The starting design is a nanobody directed at a RidA family protein from Rheinheimera, and it sits across two of the target's helices and the neighbouring loops.

Target sequence, possibly one domain of the protein: MRFVMSYLKPLLLGLSLLSLTALAHSAAQNIPTLDGQVYIQSERAKQAYDQWHFAPARSSGDLVFFSGVIAAAPAEGADTELFKKNLRHAFGNLETLLKQAGLGTEHVVKINSYHLFNSPLFKGTKEQHVAAVMAVKDEFFKAPYPAWTAVGVAELFADQGLVEIEIIARKPAAKP

Starting nanobody: EVQLVESGGGLVQAGGSLRLSCVASGIIYDFYWLAWYRQPPGNERDWVATIMNKLLGYADSVKGRFTVSRDNAKNTLYLQMNSLEPEDTATYYCWDFFYDIWGQGTLVTVSS

Predicted complex (target, then binder):
Amino acid sequence: MRFVMSYLKPLLLGLSLLSLTALAHSAAQNIPTLDGQVYIQSERAKQAYDQWHFAPARSSGDLVFFSGVIAAAPAEGADTELFKKNLRHAFGNLETLLKQAGLGTEHVVKINSYHLFNSPLFKGTKEQHVAAVMAVKDEFFKAPYPAWTAVGVAELFADQGLVEIEIIARKPAAKP
Amino acid sequence: EVQLVESGGGLVQAGGSLRLSCVASGIIYDFYWLAWYRQPPGNERDWVATIMNKLLGYADSVKGRFTVSRDNAKNTLYLQMNSLEPEDTATYYCWDFFYDIWGQGTLVTVSS
């Protein structure tokens, strides 16, 4: 049976599709690897993997490695409040990837963040940038906290990026 | 909070051209990973073209005939479709990677 985005389509009526993404579970085709798997649980993951040759999430043994997500600014720039809004969306994307791997933020053991502190698109100081990132990170990550490395970089791949954030998570131990 | 609206579809003769637009509304902070998909009548939705930052990708079936571009100041993604063929008949959708949202689609019909 084809699972199917095609069901969605006849509907071009569009809005009847509250749960039609459930009909698209067929896109959820994880790819086995030598020591784990690549998680393909969304069109987003499929696009990244098929077209850009990177895995949004890939496990190796008990560890799961995630590609970075970016919080960016519009062309006219962002103040701290808009930056926090964009950060919540970026951390929300990481949380979605965790859930698609059967995990939550409590399974995260490492955060790496790469900051473009000198971006002309942020209307604030370096201290305000860091404070915004910490405030939103604390909304998603509670004690016990993951390890965290934060560094400034000369450039991000995304032209409008302010910070890129990647995580590493560990699967919970099996019950004794 | 972010919506995508496609426009520019219509009826065109084979060999003709159309330009589709996808306008994003709301606050856009990541308007650089966008794609066009199409759904031919009675078929699955197929990838057509992607713009990611300044990198472009095209499905083999449209390469050389279609061009994707964007204007970040207008929050608009474009698809220029040239040398249209009846097989290009479909509802065309834009998609944003970061928000994982779709527009409602615009119908393109290419007659023989």

Numbering runs sequentially along each chain, not by an antibody scheme. Binder W33, Y37, W47, T50 and W95 meet the helix running from target E43 to W52. CDR2 reaches the target's F157–D159 loop, CDR1 lies near target A72 and A73, and CDR3 spans target R44, H89 and N93. All structures and outcomes here are computed, not measured.

The starting nanobody is the initial running best, and the first design adds I28T+D100S. Binder I28 grazes target P74, while D100 in CDR3 forms a salt bridge with target R44. This form is predicted to grip the target less tightly. T28 still only brushes P74, S100 loses contact, and the binder moves, drawing its W95 off target R44 and Q47. Serine may be too short to reach the arginine.

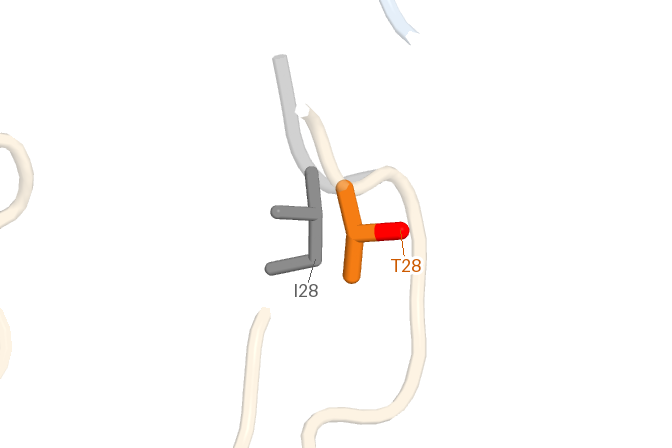
I28T, with no target residue near enough to draw; close-ups show old side chains in gray, new ones in orange and target residues in blue. The close-ups each come from a single predicted structure, whose polar contacts are dashed; the text counts only contacts that most of the models share.

Y32R+Y99H replaces binder tyrosines that rest against target A158 and H89, respectively. Adding it should make binding far weaker. The complex cannot be modelled reliably, so the new contacts are unknown, and either substitution could be responsible.

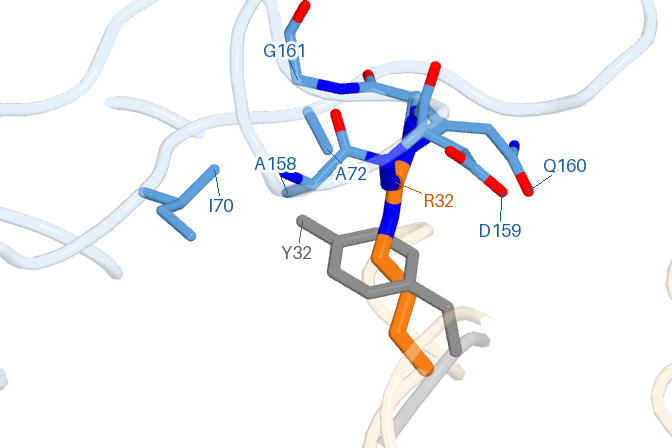
Y32R, with target I70, A72 and A158 to G161.

I27W+Y29I alters CDR1. Binder I27 skims target L82 and K85, while Y29 lies against A73, N86 and H89 and makes a backbone hydrogen bond with A73. Relative to the running best, predicted binding is about unchanged. W27 settles against L82 and K85, but I29 only grazes target P74 and Q160. Either the gain offsets the loss or neither matters much.

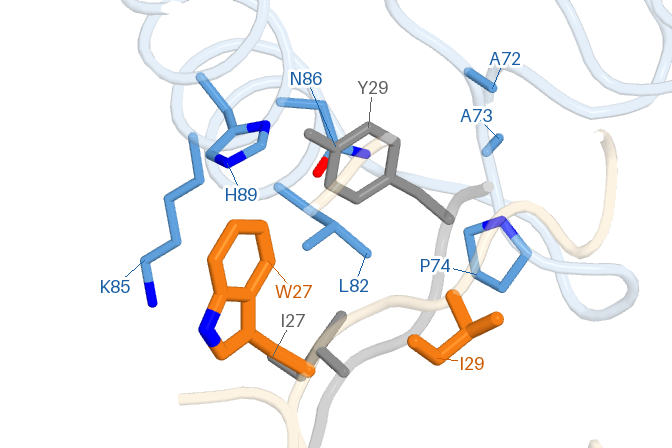
I27W and Y29I, with target A73, L82, K85, N86 and H89.

Y29L+F98Q removes the same tyrosine along with binder F98, which lies against target H89 and A90 and bonds through its backbone to N93. Modelled binding is essentially unaffected. In a shifted pose, L29 just brushes target P74, while Q98 keeps the N93 bond and adds one to the backbone of target I70. Neither ring seems essential.

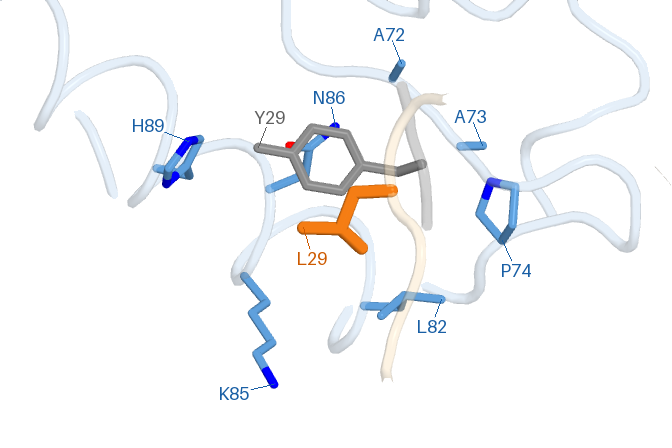
Y29L, with target A72 to P74, N86 and H89.

I28L+Y29D+Y99R changes binder residues near target P74, against A73, N86 and H89, and against H89, respectively. In the model, it appears to impair binding. L28 stays marginal, D29 touches only N86, and R99 scarcely reaches target R44 and H89. The binder moves, and its F98 loses H89 and the N93 bond. Since Y29 has proved replaceable, the cost may lie in losing Y99 or in the new charges.

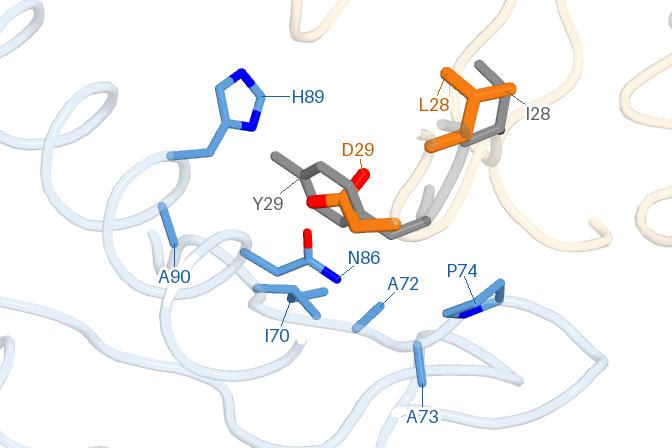
I28L and Y29D, with target A73, P74, N86 and H89.

T50S+F97Q+F98Y involves binder T50, which hydrogen-bonds to target Q47 and touches W52; F97, which lies along target R44 and bonds to it through the backbone; and F98, beside target H89, A90 and N93. For this variant, the interface is predicted to bind far worse. No dependable binding arrangement emerges, so the contacts offer no explanation.

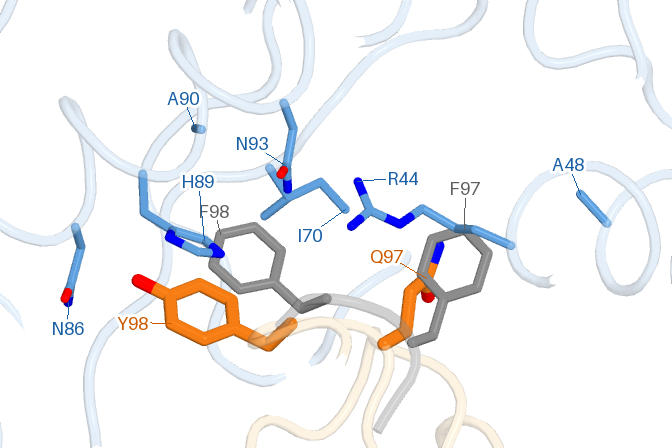
F97Q and F98Y laid onto the earlier design's pose, with target R44, H89, A90 and N93.

D30Y+M52E+F98W changes binder D30, next to target A72; M52, against target W52 and F157; and F98 again. This form is expected to hold the target less tightly. Y30 stays by A72, and W98 meets target I70 and H89 with backbone bonds to R44 and H89. However, E52 loses F157, the binder shifts, and its K54 loses a salt bridge to target D159. A carboxylate probably suits this aromatic patch, near an acidic residue, less well than methionine.

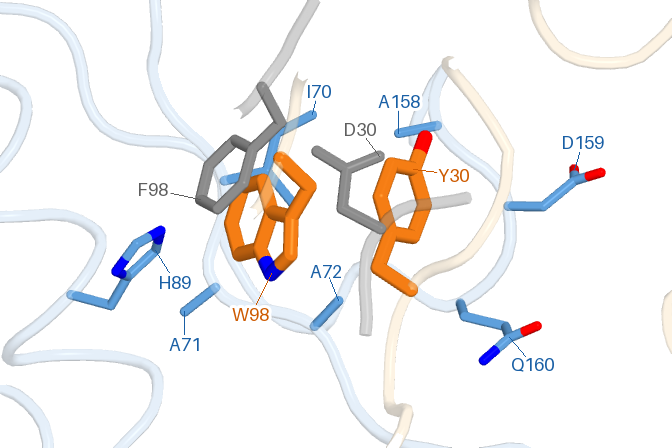
D30Y and F98W, with target I70, A72, H89 and Q160.

K54R+F97Y alters that salt-bridging binder lysine and the phenylalanine along target R44. Adding the pair should make binding tighter. In an adjusted pose, R54 keeps the bridge to target D159 and Y97 still lies against R44. Arginine's broad guanidinium group may pair better with the carboxylate, but the contacts hardly change and the credit cannot be divided. Both substitutions are carried forward in the new running best.

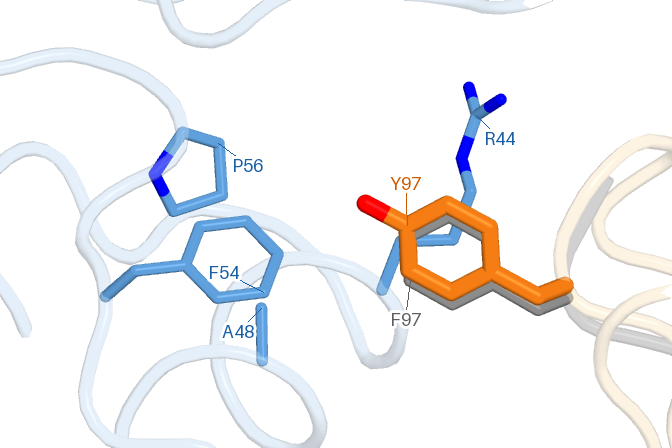
F97Y, with target R44, A48, F54 and P56.

In L34M+G57K+F98D, binder L34 and G57 have no lasting target contact, while F98 lies against target H89 and A90 with backbone bonds to H89 and N93. Relative to the running best, predicted binding improves. M34 stays out of contact, but K57 lies along target Q51 and W52 and bonds to the Q51 backbone. D98 makes backbone bonds to target R44, H89 and N93. Binder W33 and T50 gain hydrogen bonds to target Q47 and Q51, respectively, although binder D100 loses its salt bridge. Wider contact with this helix plausibly helps, and all three substitutions join the running best.

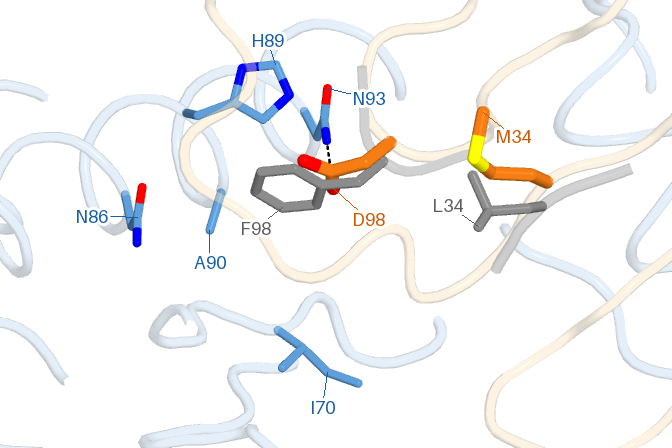
L34M and F98D, with target I70, N86, H89, A90 and N93.

I28L+N53S+D98F changes the peripheral binder I28, the backbone-bonded D98, and N53 in CDR2. That asparagine touches target A158 and hydrogen-bonds to the F157 and D159 backbone and to the D159 side chain. Computed binding suffers. L28 reaches target L82 and K85, and F98 keeps the same backbone bonds, but S53 hardly reaches D159. The likeliest cost is the lost amide, which can both donate and accept hydrogen bonds.

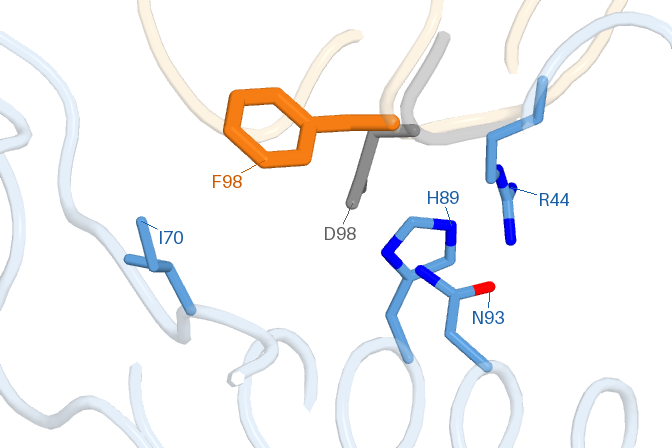
D98F, with target R44, I70, H89 and N93.

W33Y+D98H pairs another change at binder position 98 with one at W33, which bonds to target Q47 and nestles against A48, W52 and F54. The model suggests that this impairs binding. Y33 keeps A48 and bonds to W52 but loses Q47 and F54, while H98 only grazes target H89 and N93. The binder moves, and its Y37 and W95 leave target E43. The smaller ring may seat the binder less well, though the lost backbone bonds could also matter.

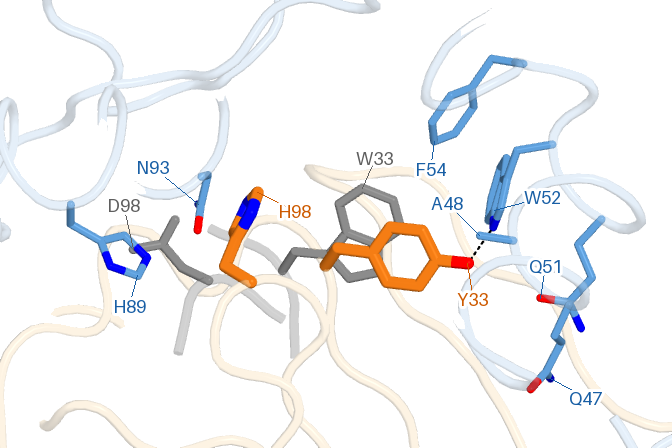
W33Y and D98H, with target Q47, A48, W52, F54, H89 and N93.

A35R+D98N replaces a binder alanine that just reaches target Q47, along with the backbone-bonded aspartate. The resulting interface is predicted to bind worse. N98 keeps those bonds, and R35 adds hydrogen bonds to target Q47 and Q51. Yet binder W33 loses Q47, and binder Y37 loses its bond to target E43. The bulky arginine seems to make its contacts at its neighbours' expense.

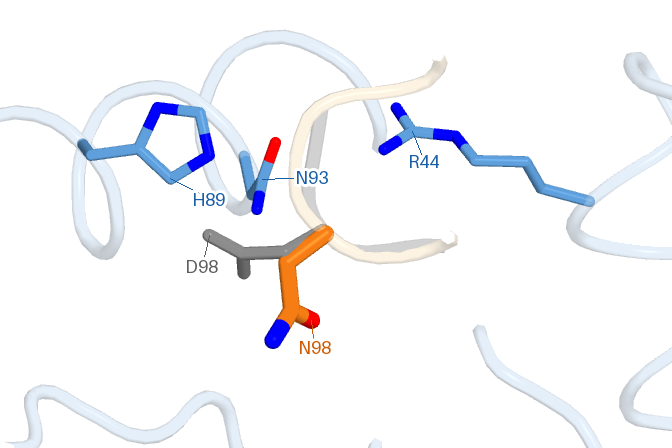
D98N, with target R44, H89 and N93.

W33N+K57S shrinks the binder tryptophan amid target Q47, A48, W52 and F54, and the lysine along Q51 and W52. This form is predicted to grip less tightly. S57 still bonds to Q51 and touches W52, whereas N33 retains only a glancing contact with W52. As with tyrosine, the result suggests that this site needs tryptophan's large surface.

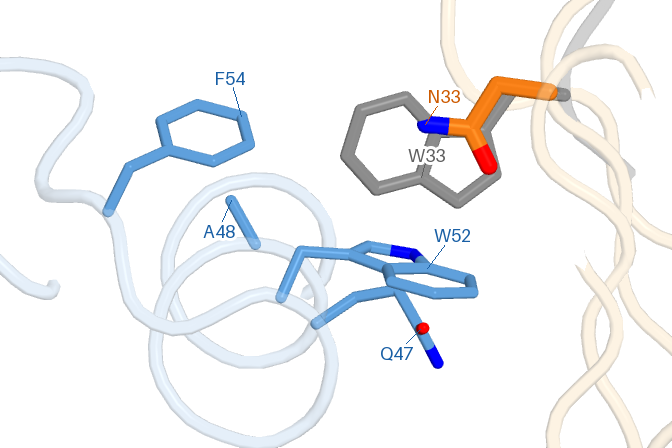
W33N, with target Q47, A48, W52 and F54.

D30S+T50V+L55F changes binder D30, now beside target Q160; T50, bonded to target Q47 and Q51; and L55, against target W52 and F157. Adding these should make little difference to binding. S30 grazes target A72, V50 trades its hydrogen bonds for contact with W52, and F55 keeps leucine's partners. Binder W33 also loses its Q47 bond. Nonpolar contact may compensate for the missing bonds.

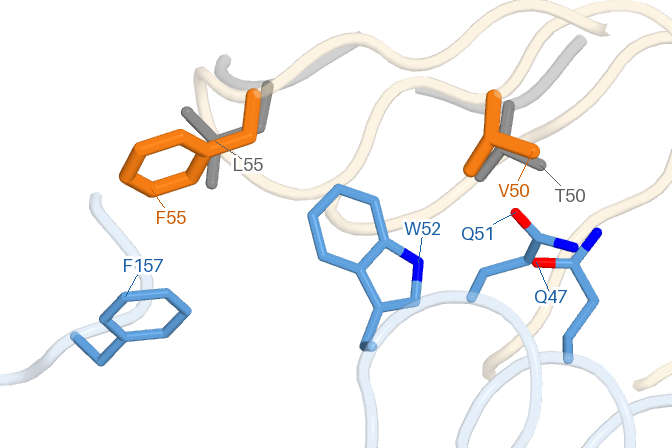
T50V and L55F, with target Q47, Q51, W52 and F157.

D30E+Y97G lengthens the binder acid beside target Q160 and removes the ring along target R44, where Y97 also makes a backbone bond in the running best. Predicted binding stays about level. E30 still touches Q160, G97 keeps the backbone bond, and binder W33 exchanges target W52 for R44. Binder T50 and K57 lose their bonds to target Q51. The main chain at position 97 may matter more than the ring.

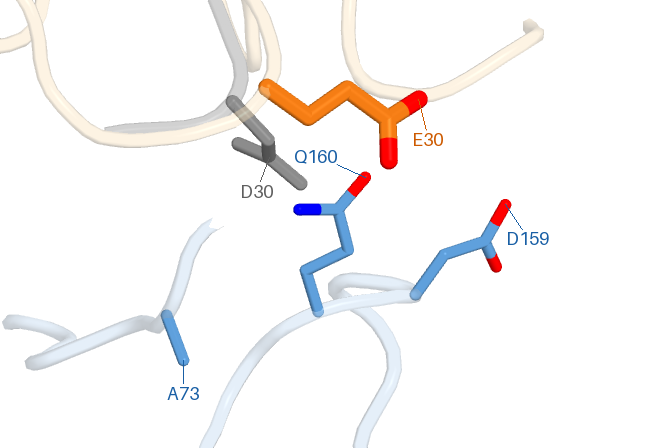
D30E, with target A73, D159 and Q160.

N53I+K57Y+D98Q alters binder residues bonded to the target's F157–D159 loop, to Q51, and to R44, H89 and N93, respectively. Modelled binding suffers greatly. I53 touches F157 without hydrogen bonds, Y57 loses contact, and Q98 bonds to target I70 and N93 only. Glutamine was tolerated at position 98 earlier, so the CDR2 losses are the stronger suspects.

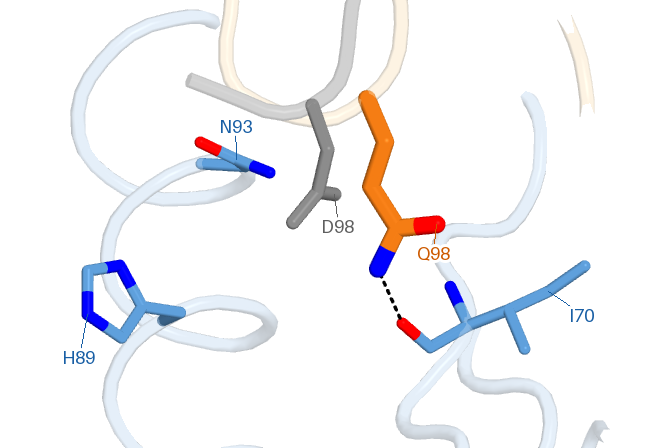
D98Q, with target I70, H89 and N93.

N53Y+R54L replaces the binder's hydrogen-bonding asparagine and salt-bridging arginine, both partners of target D159. In the prediction, it appears to impair binding severely. Y53 rests against target F157 and A158, and L54 makes no stable contact. D159 loses both polar partners, and added nonpolar surface seems a poor replacement.

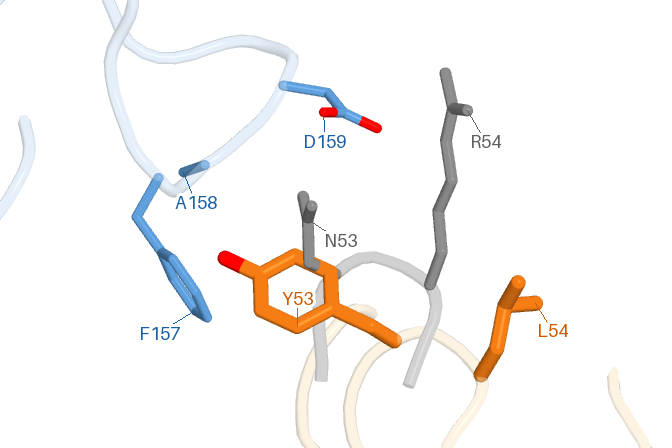
N53Y and R54L, with target F157, A158 and D159.

D30S+D100N removes the binder's charges beside target Q160 and R44. The interface is expected to bind about as well as before. S30 loses contact, while N100 still lies against R44. Unlike the earlier serine, asparagine preserves that contact, and the running best has no salt bridge here to lose.

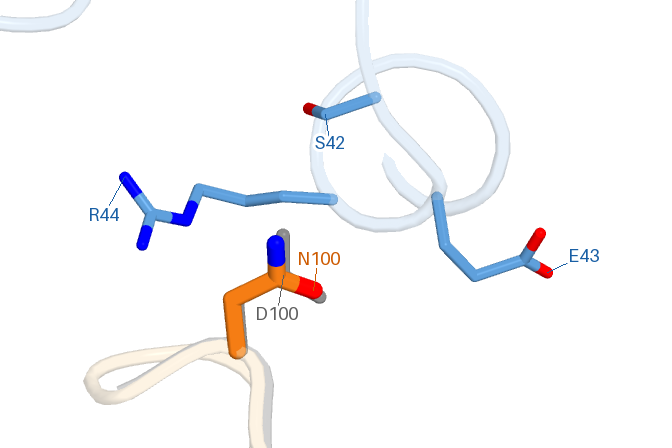
D100N, with the old binder laid onto the new pose, beside target S42, E43 and R44.

The best design overall carries L34M+K54R+G57K+F97Y+F98D. It is predicted to bind far better than the start, and its interface is modelled with confidence.

Final nanobody: EVQLVESGGGLVQAGGSLRLSCVASGIIYDFYWMAWYRQPPGNERDWVATIMNRLLKYADSVKGRFTVSRDNAKNTLYLQMNSLEPEDTATYYCWDYDYDIWGQGTLVTVSS

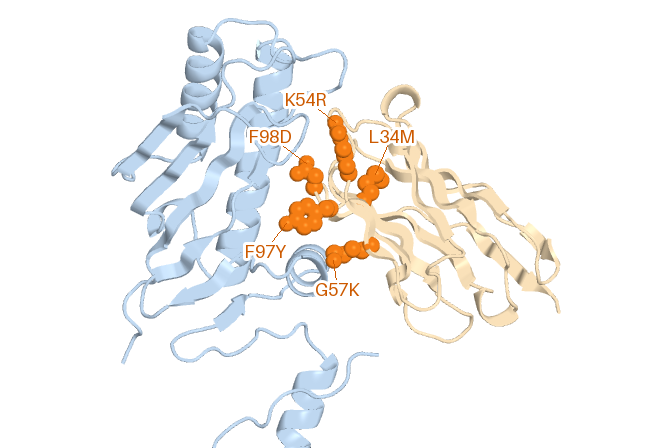
The whole final complex, with the target pale blue, the binder pale orange and side chains that differ from the start as orange spheres.

Since the substitutions always come in groups, the advice for each position is an inference. The predictions favor a binder that holds both the target's E43–W52 helix and its F157–D159 loop. On the helix, they favor tryptophan at binder position 33, a small residue at 35, undisturbed Y37 and W95 beside target E43, and a side chain at 57, such as lysine, that reaches target Q51 and W52. On the loop, they favor asparagine at binder position 53 and a positive residue at 54 for target D159, with nonpolar residues at 52 and 55 against target W52 and F157.

In CDR3, the favored features are backbone bonds from positions 97 and 98 toward target R44, H89 and N93, with aspartate at 98 in the best design, and a residue at 100 long enough to touch R44. Binder Y32 and Y99 are safest kept, while positions 27, 29, 30 and 50 tolerate some change. The predictions disfavor shrinking binder W33, crowding position 35, placing an acid at 52, or stripping target D159 of its polar partners.